Mutating a minibinder against nuclear transport factor 2

The target was nuclear transport factor 2, a eukaryotic protein that carries Ran into the nucleus. Its site combined hydrophobic side chains with charged and polar loops. Every structure here, and every gain, loss or neutral effect, was computed rather than measured.

Target sequence: MDMLNPQFEEIGKEFVNHYFQCFNTGRNELAALYKDISMMSFENDQCRGTSQIIERLNKLPQTVVHKCLSLDIQPTPNNGILILVCGDIIIEENKPLKFCRTFHLCPLPSGGYFIFNDLFRFCIS

Starting minibinder, 76 residues: SSESFEELNKERQRKLVEILEEQFEEKLRELIEEGASEEEQLKAYFKFLKIALFVVTDPELREELEERLEEVRRRQ

Predicted structure:
Amino acid sequence: MDMLNPQFEEIGKEFVNHYFQCFNTGRNELAALYKDISMMSFENDQCRGTSQIIERLNKLPQTVVHKCLSLDIQPTPNNGILILVCGDIIIEENKPLKFCRTFHLCPLPSGGYFIFNDLFRFCIS
Amino acid sequence: SSESFEELNKERQRKLVEILEEQFEEKLRELIEEGASEEEQLKAYFKFLKIALFVVTDPELREELEERLEEVRRRQ
């Protein structure tokens, strides 16, 4: 039996809007979206667990804006959701840099989702 | 030639620094045209170095950037 979430697209879109809104208005609240089994990559750095992940996010400056220009969402086994975001990241007063970010969301027993995997990379050629 | 994944990642990180540096140089030109003081110009350079250190993960590049940042601090 396939455990695919039929509402994956709607849930993925709502998650992305929430994540990047919180990134700019309440970054430390993002810690609640990760667990000790979560892993995040920022370029060549890999962080495991909520402590390392939030520490890495807090290394970025106070003013960081994400413009999500494209969004791809697919269901994964066990009611998971895979999300690819591409767009512009604007750090302080600098010109935009291209980025991509991938989230793998897994369901919680209580309902809702947590971020199991999070991959961030600047897109440079 | 070497095409190891590690070397490709280092080159990508170098290009990231170059992009940030070009943005800083453009900003610097604007500041000079606006009559910015030497102190204001140095502050802009300091900000560029701090941002580069936030986004660069390659240890060797980080060390180079940290040395440049320390030099700026001493010249104030």

In the binder's first helix, R12 and Q13 met target E43, L16 rested against target F122 and I124, and Q23 and E26 reached target K95. In its second helix, I51, F54 and V55 touched target I91, P61 and F122, respectively. Below, residues belong to the binder unless marked as the target's, and each variant is compared with the parent sequence, the best design up to that point.

Once L16F was introduced, the predicted interaction weakened. The ring kept leucine's contacts with target F122 and I124 and added target L97. Touching more hydrophobic surface was not enough, perhaps because a flat ring fitted less well than a branched chain.

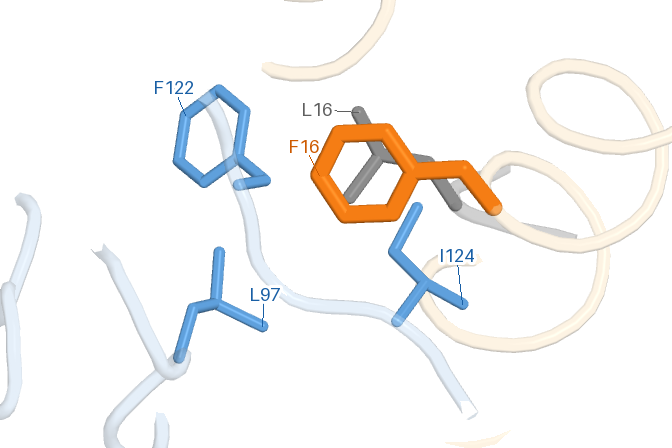
L16F beside target L97, F122 and I124, with the old side chain gray, the new one orange and target residues blue. Throughout, dashed lines are the polar contacts of just the one model drawn; some don't hold up in repeat predictions, and the text doesn't count them.

For I19M+F54Y+V55F, the prediction was reduced binding. M19, in the first helix, still touched target I124. Y54 added target K59 and L60, and F55 added target F42, L60 and I91. The larger side chains may have crowded the interface, but their effects were not separated.

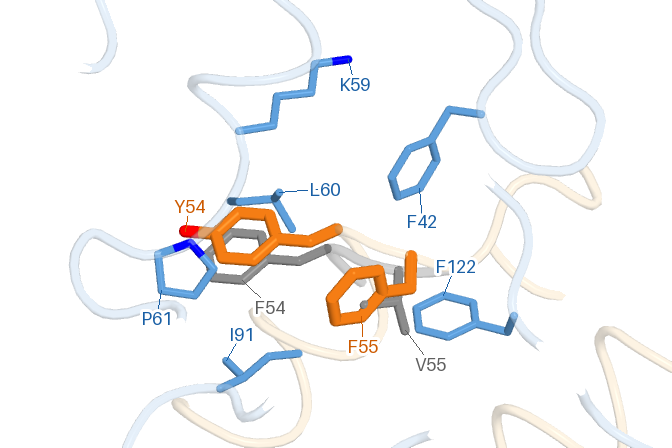
V55F and F54Y with target F42, K59, L60, P61, I91 and F122.

The model estimated that R12H+Q13S+L16E greatly diminished binding, and it could not place the binder reliably. Plausible causes were the loss of arginine's salt bridge to target E43 and the arrival of an acid where leucine had covered target F122 and I124.

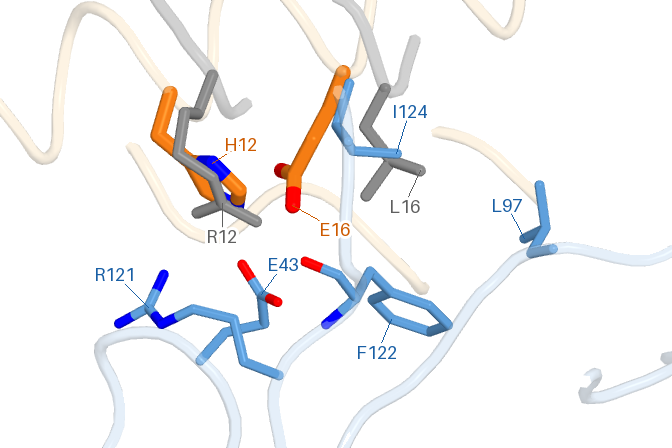
R12H and L16E with target E43, L97, R121, F122 and I124.

Per the model, Q23M+E26R+F54D impaired recognition of the target. R26 replaced a salt bridge to target K95 with a pairing of like charges, a likely cost. M23 added target L97 and D54 formed a hydrogen bond from its backbone to target R56, but I51 lost contact with target I91.

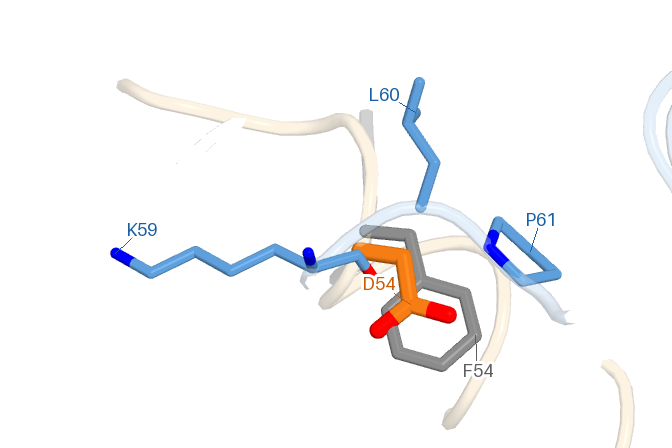
F54D with target K59, L60 and P61.

L20Q+I51Q+T57P was predicted to reduce affinity relative to the parent sequence. Q20, in the first helix, leaned on target L97, and Q51 hydrogen-bonded to target N94. However, the loop residue P57 lost threonine's hydrogen bond to the target N44 backbone, and Q13 lost its bond to target E43. Those losses, or polar groups against hydrophobic surface, may have outweighed the gains.

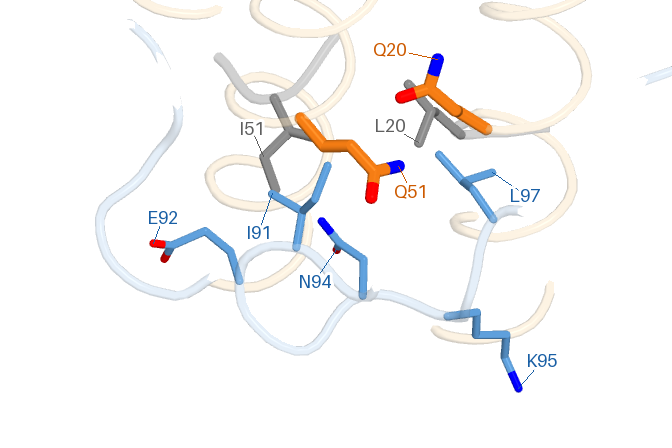
I51Q and L20Q with target I91, N94, K95 and L97.

When L16F+E26W+V55K was introduced, the modelled complex was far weaker, with no dependable bound arrangement. L16F had already been unfavorable alone. Removing the acid paired with target K95 and putting a charge where valine had met target F122 probably added to the damage.

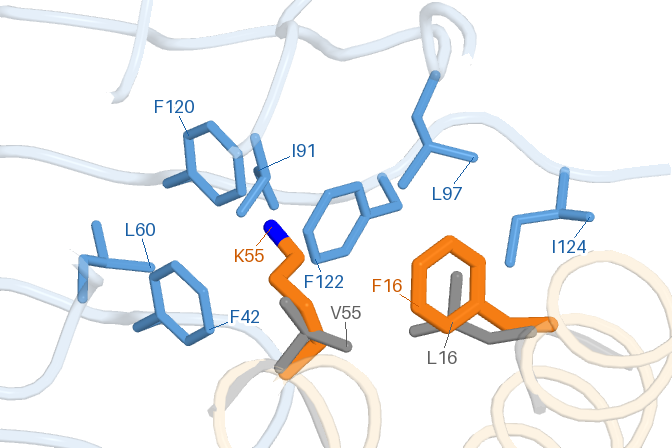
V55K and L16F laid onto the earlier design's pose, with target F42, I91, L97, F122 and I124.

With N9H+K43E+I51V in place, the predicted interaction stayed about the same. H9, in the first helix, added a hydrogen bond to target N44, while position 43, in the second, made no lasting contact either way. V51 still reached target I91, suggesting that a smaller hydrophobic residue could serve there.

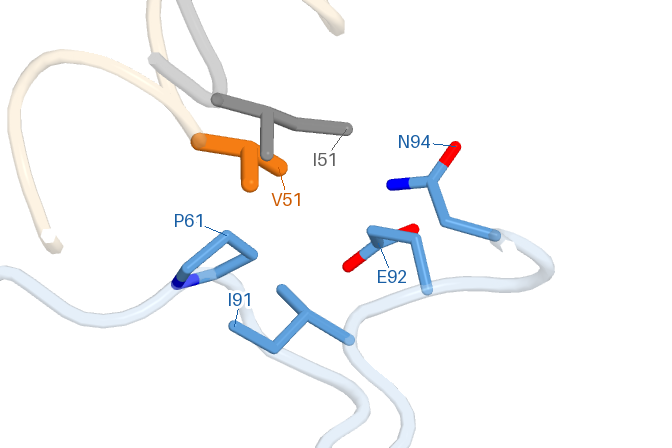
I51V with target P61, I91, E92 and N94.

For K50R, the prediction was essentially unchanged binding. This second-helix lysine had no stable partner, whereas arginine formed a salt bridge with target E92. Such bridges can yield little, since water already solvates both charges well.

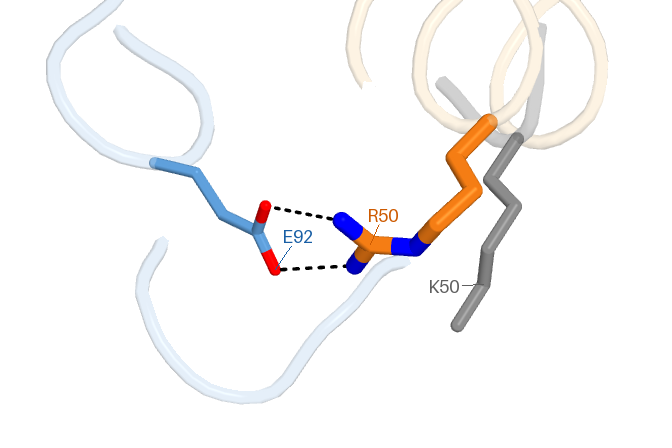
K50R with target E92.

The model estimated that F54W made little difference to binding. Tryptophan kept target P61, spread onto target K59, L60 and I91, and hydrogen-bonded to the target K59 backbone. Extra bulk could apparently fit here without being useful.

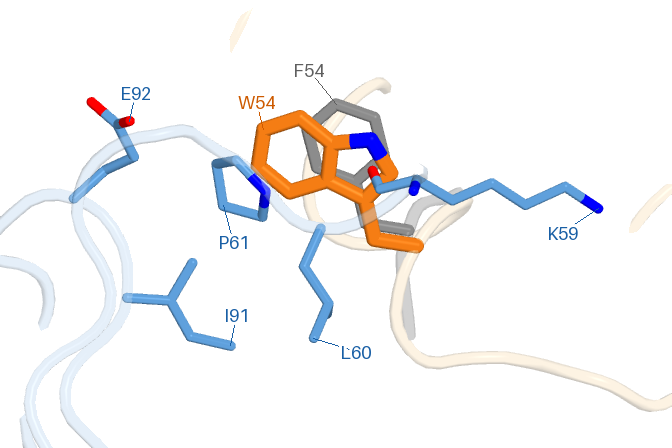
F54W with target K59, L60, P61, I91 and E92.

According to the model, Q13Y impaired recognition. Tyrosine kept the hydrogen bond to target E43 and lay against target E43 and N44. Meanwhile N9 lost its packing with target N44, as did R12 with target R121, so the ring may have displaced its neighbors.

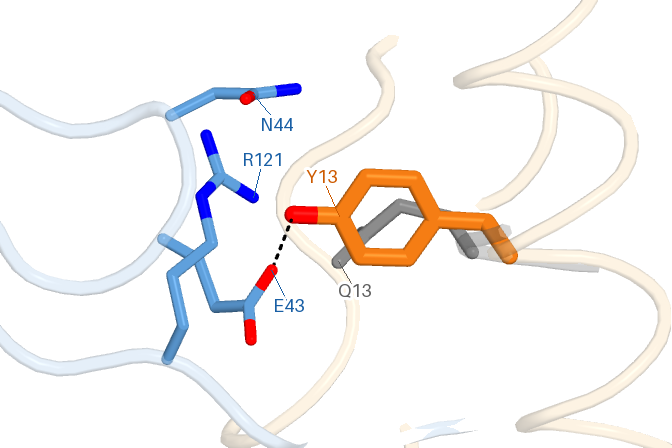
Q13Y with target E43, N44 and R121.

R12I+K47H+F54L was predicted to reduce affinity sharply, and the binder's position became uncertain. The variant removed the residues that had formed salt bridges with target E43 and E93, a plausible cause, though it also replaced the ring on target P61.

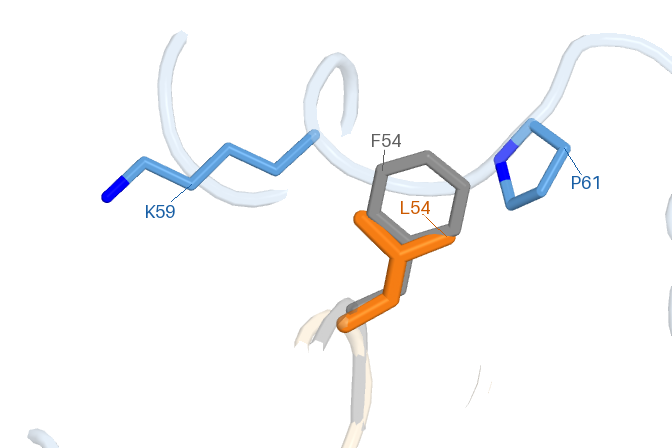
F54L with target K59 and P61.

When Q23H was introduced, the modelled complex was about as tight as before. Histidine lay against target K95 as glutamine had, apparently an adequate polar substitute, and K15 gained a contact with target I124.

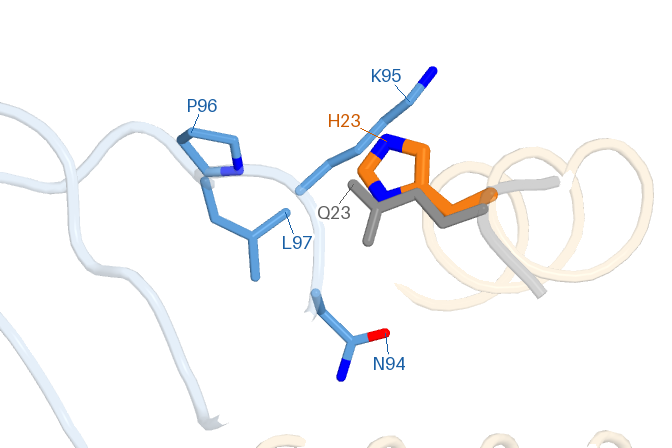
Q23H with target N94, K95, P96 and L97.

Once Q23E was introduced, the predicted interaction weakened. An acid near target K95 might have seemed attractive, but glutamate only touched it, as glutamine had, and formed no salt bridge. The contacts did not explain the loss.

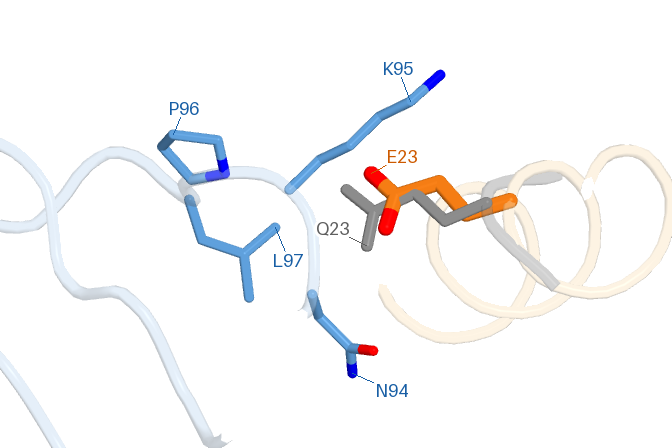
Q23E with target N94, K95, P96 and L97.

For L16M, the prediction was reduced binding. Methionine retained target F122 and I124, and N9 gained a hydrogen bond to target R121. Together with L16F, this suggested that leucine's shape mattered as well as its hydrophobicity.

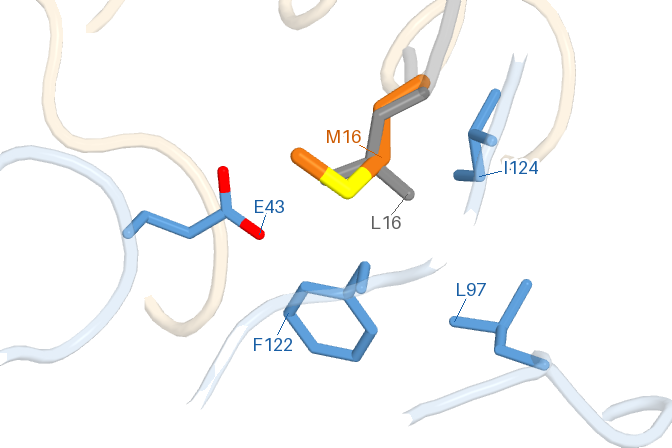
L16M with target E43, L97, F122 and I124.

The model estimated that R12F+I51N+T57Q greatly diminished binding, leaving no trustworthy complex to inspect. Position 12 again lost the charge facing target E43, a likely contributor. The isoleucine on target I91 and the threonine near target D45 were replaced too, so the blame could not be assigned.

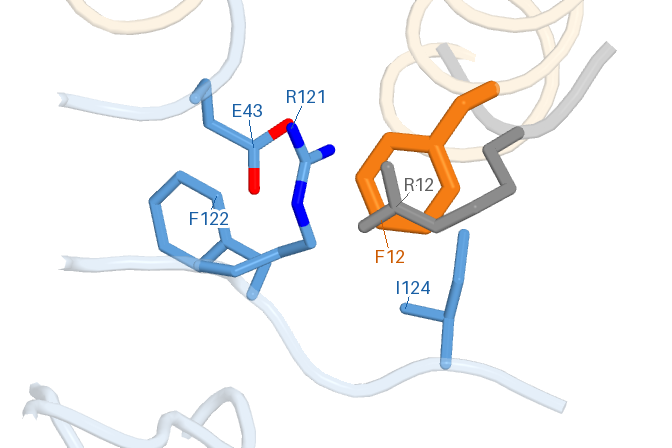
R12F with target E43, R121, F122 and I124.

Per the model, L20K severely impaired recognition. Leucine had only grazed target L97, whereas lysine pressed against it. A charge beside that hydrophobic residue may have been costly, or leucine may have supported the binder's own fold.

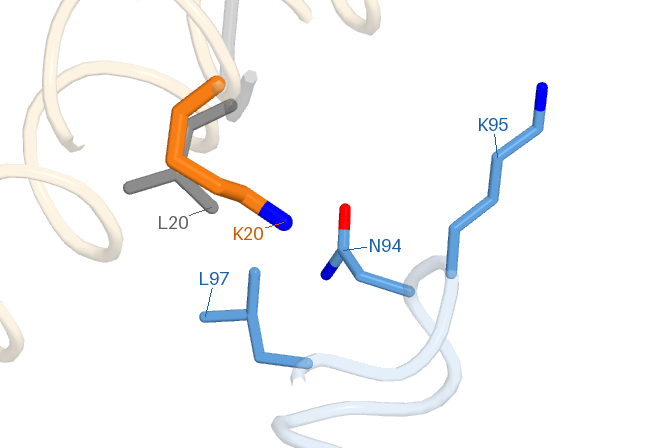
L20K with target N94, K95 and L97.

R12K+Q23D+F54S was predicted to enhance affinity, and it replaced the starting design as the parent sequence. K12 kept the salt bridge to target E43 and the hydrogen bond to the target F122 backbone. Its packing shifted from target R121, whose like charge stayed close, to target F122 and I124. D23 touched target N94 and hydrogen-bonded to the target K95 backbone. S54 exchanged target P61 for target L60 and bonded through its own backbone to target R56, while V55 gained target F42. Shorter side chains may have let the helices settle more snugly.

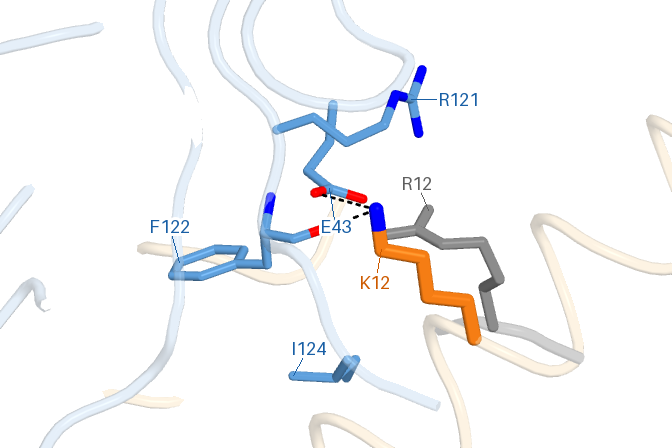
R12K with target E43, R121, F122 and I124.

When K12R was introduced into this new parent sequence, the modelled complex was much the same, so K12 stayed. Arginine made the same bonds to target E43 and F122 and returned to packing against target R121. Since either base served, the preceding gain probably came from Q23D, F54S or both.

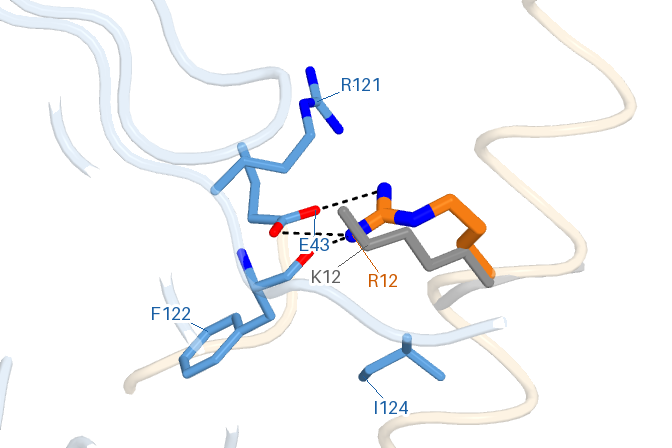
K12R with target E43, R121, F122 and I124.

Once L8R was introduced, the predicted interaction strengthened, and the mutation was carried forward. Neither leucine nor arginine at this first-helix position touched the target consistently, so contacts did not explain the gain. Longer-range electrostatics or a better-solvated helix surface might have contributed.

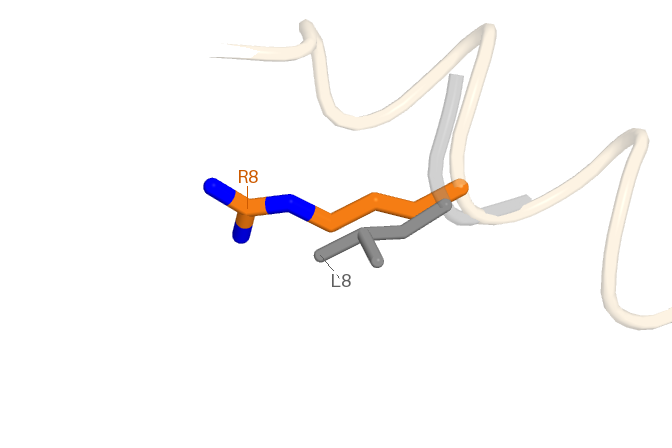
L8R, with no target residue close enough to be drawn.

The best design overall was L8R+R12K+Q23D+F54S, predicted to bind far better than the start, with a confidently modelled interface.

Final sequence: SSESFEERNKEKQRKLVEILEEDFEEKLRELIEEGASEEEQLKAYFKFLKIALSVVTDPELREELEERLEEVRRRQ

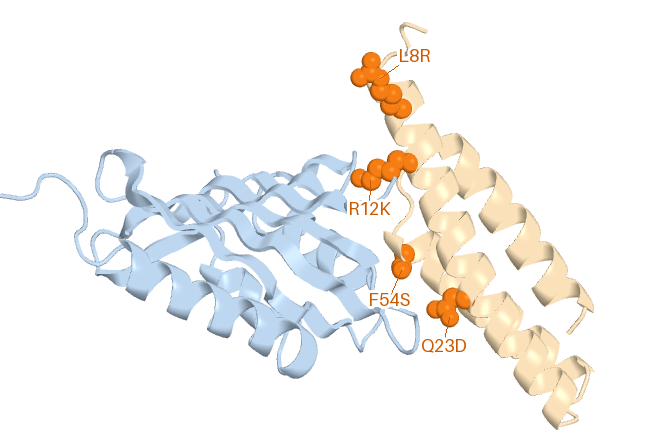
The whole final complex, with the target pale blue, the binder pale orange and side chains that differ from the start as orange spheres.

Taken together, the predictions favored a hydrophobic center of moderate bulk: L16 and I19 against target L97 and I124, L16 and V55 against target F122, and leucine retained at 20. Around it they favored lysine or arginine at 12 and glutamine at 13, both facing target E43. The best design also kept E26 opposite target K95, K47 opposite target E92 and E93, and T57 against target E43 and D45, though none of these was tested alone. The short polar residues D23 and S54 were favored as a pair, and arginine was preferred to leucine at 8.

The predictions argued against phenylalanine or methionine at 16, tyrosine at 13, glutamate at 23 and especially lysine at 20. Every variant lacking lysine or arginine at 12 also fared far worse, although each carried other mutations. Larger side chains that merely reached more of the target brought no predicted benefit.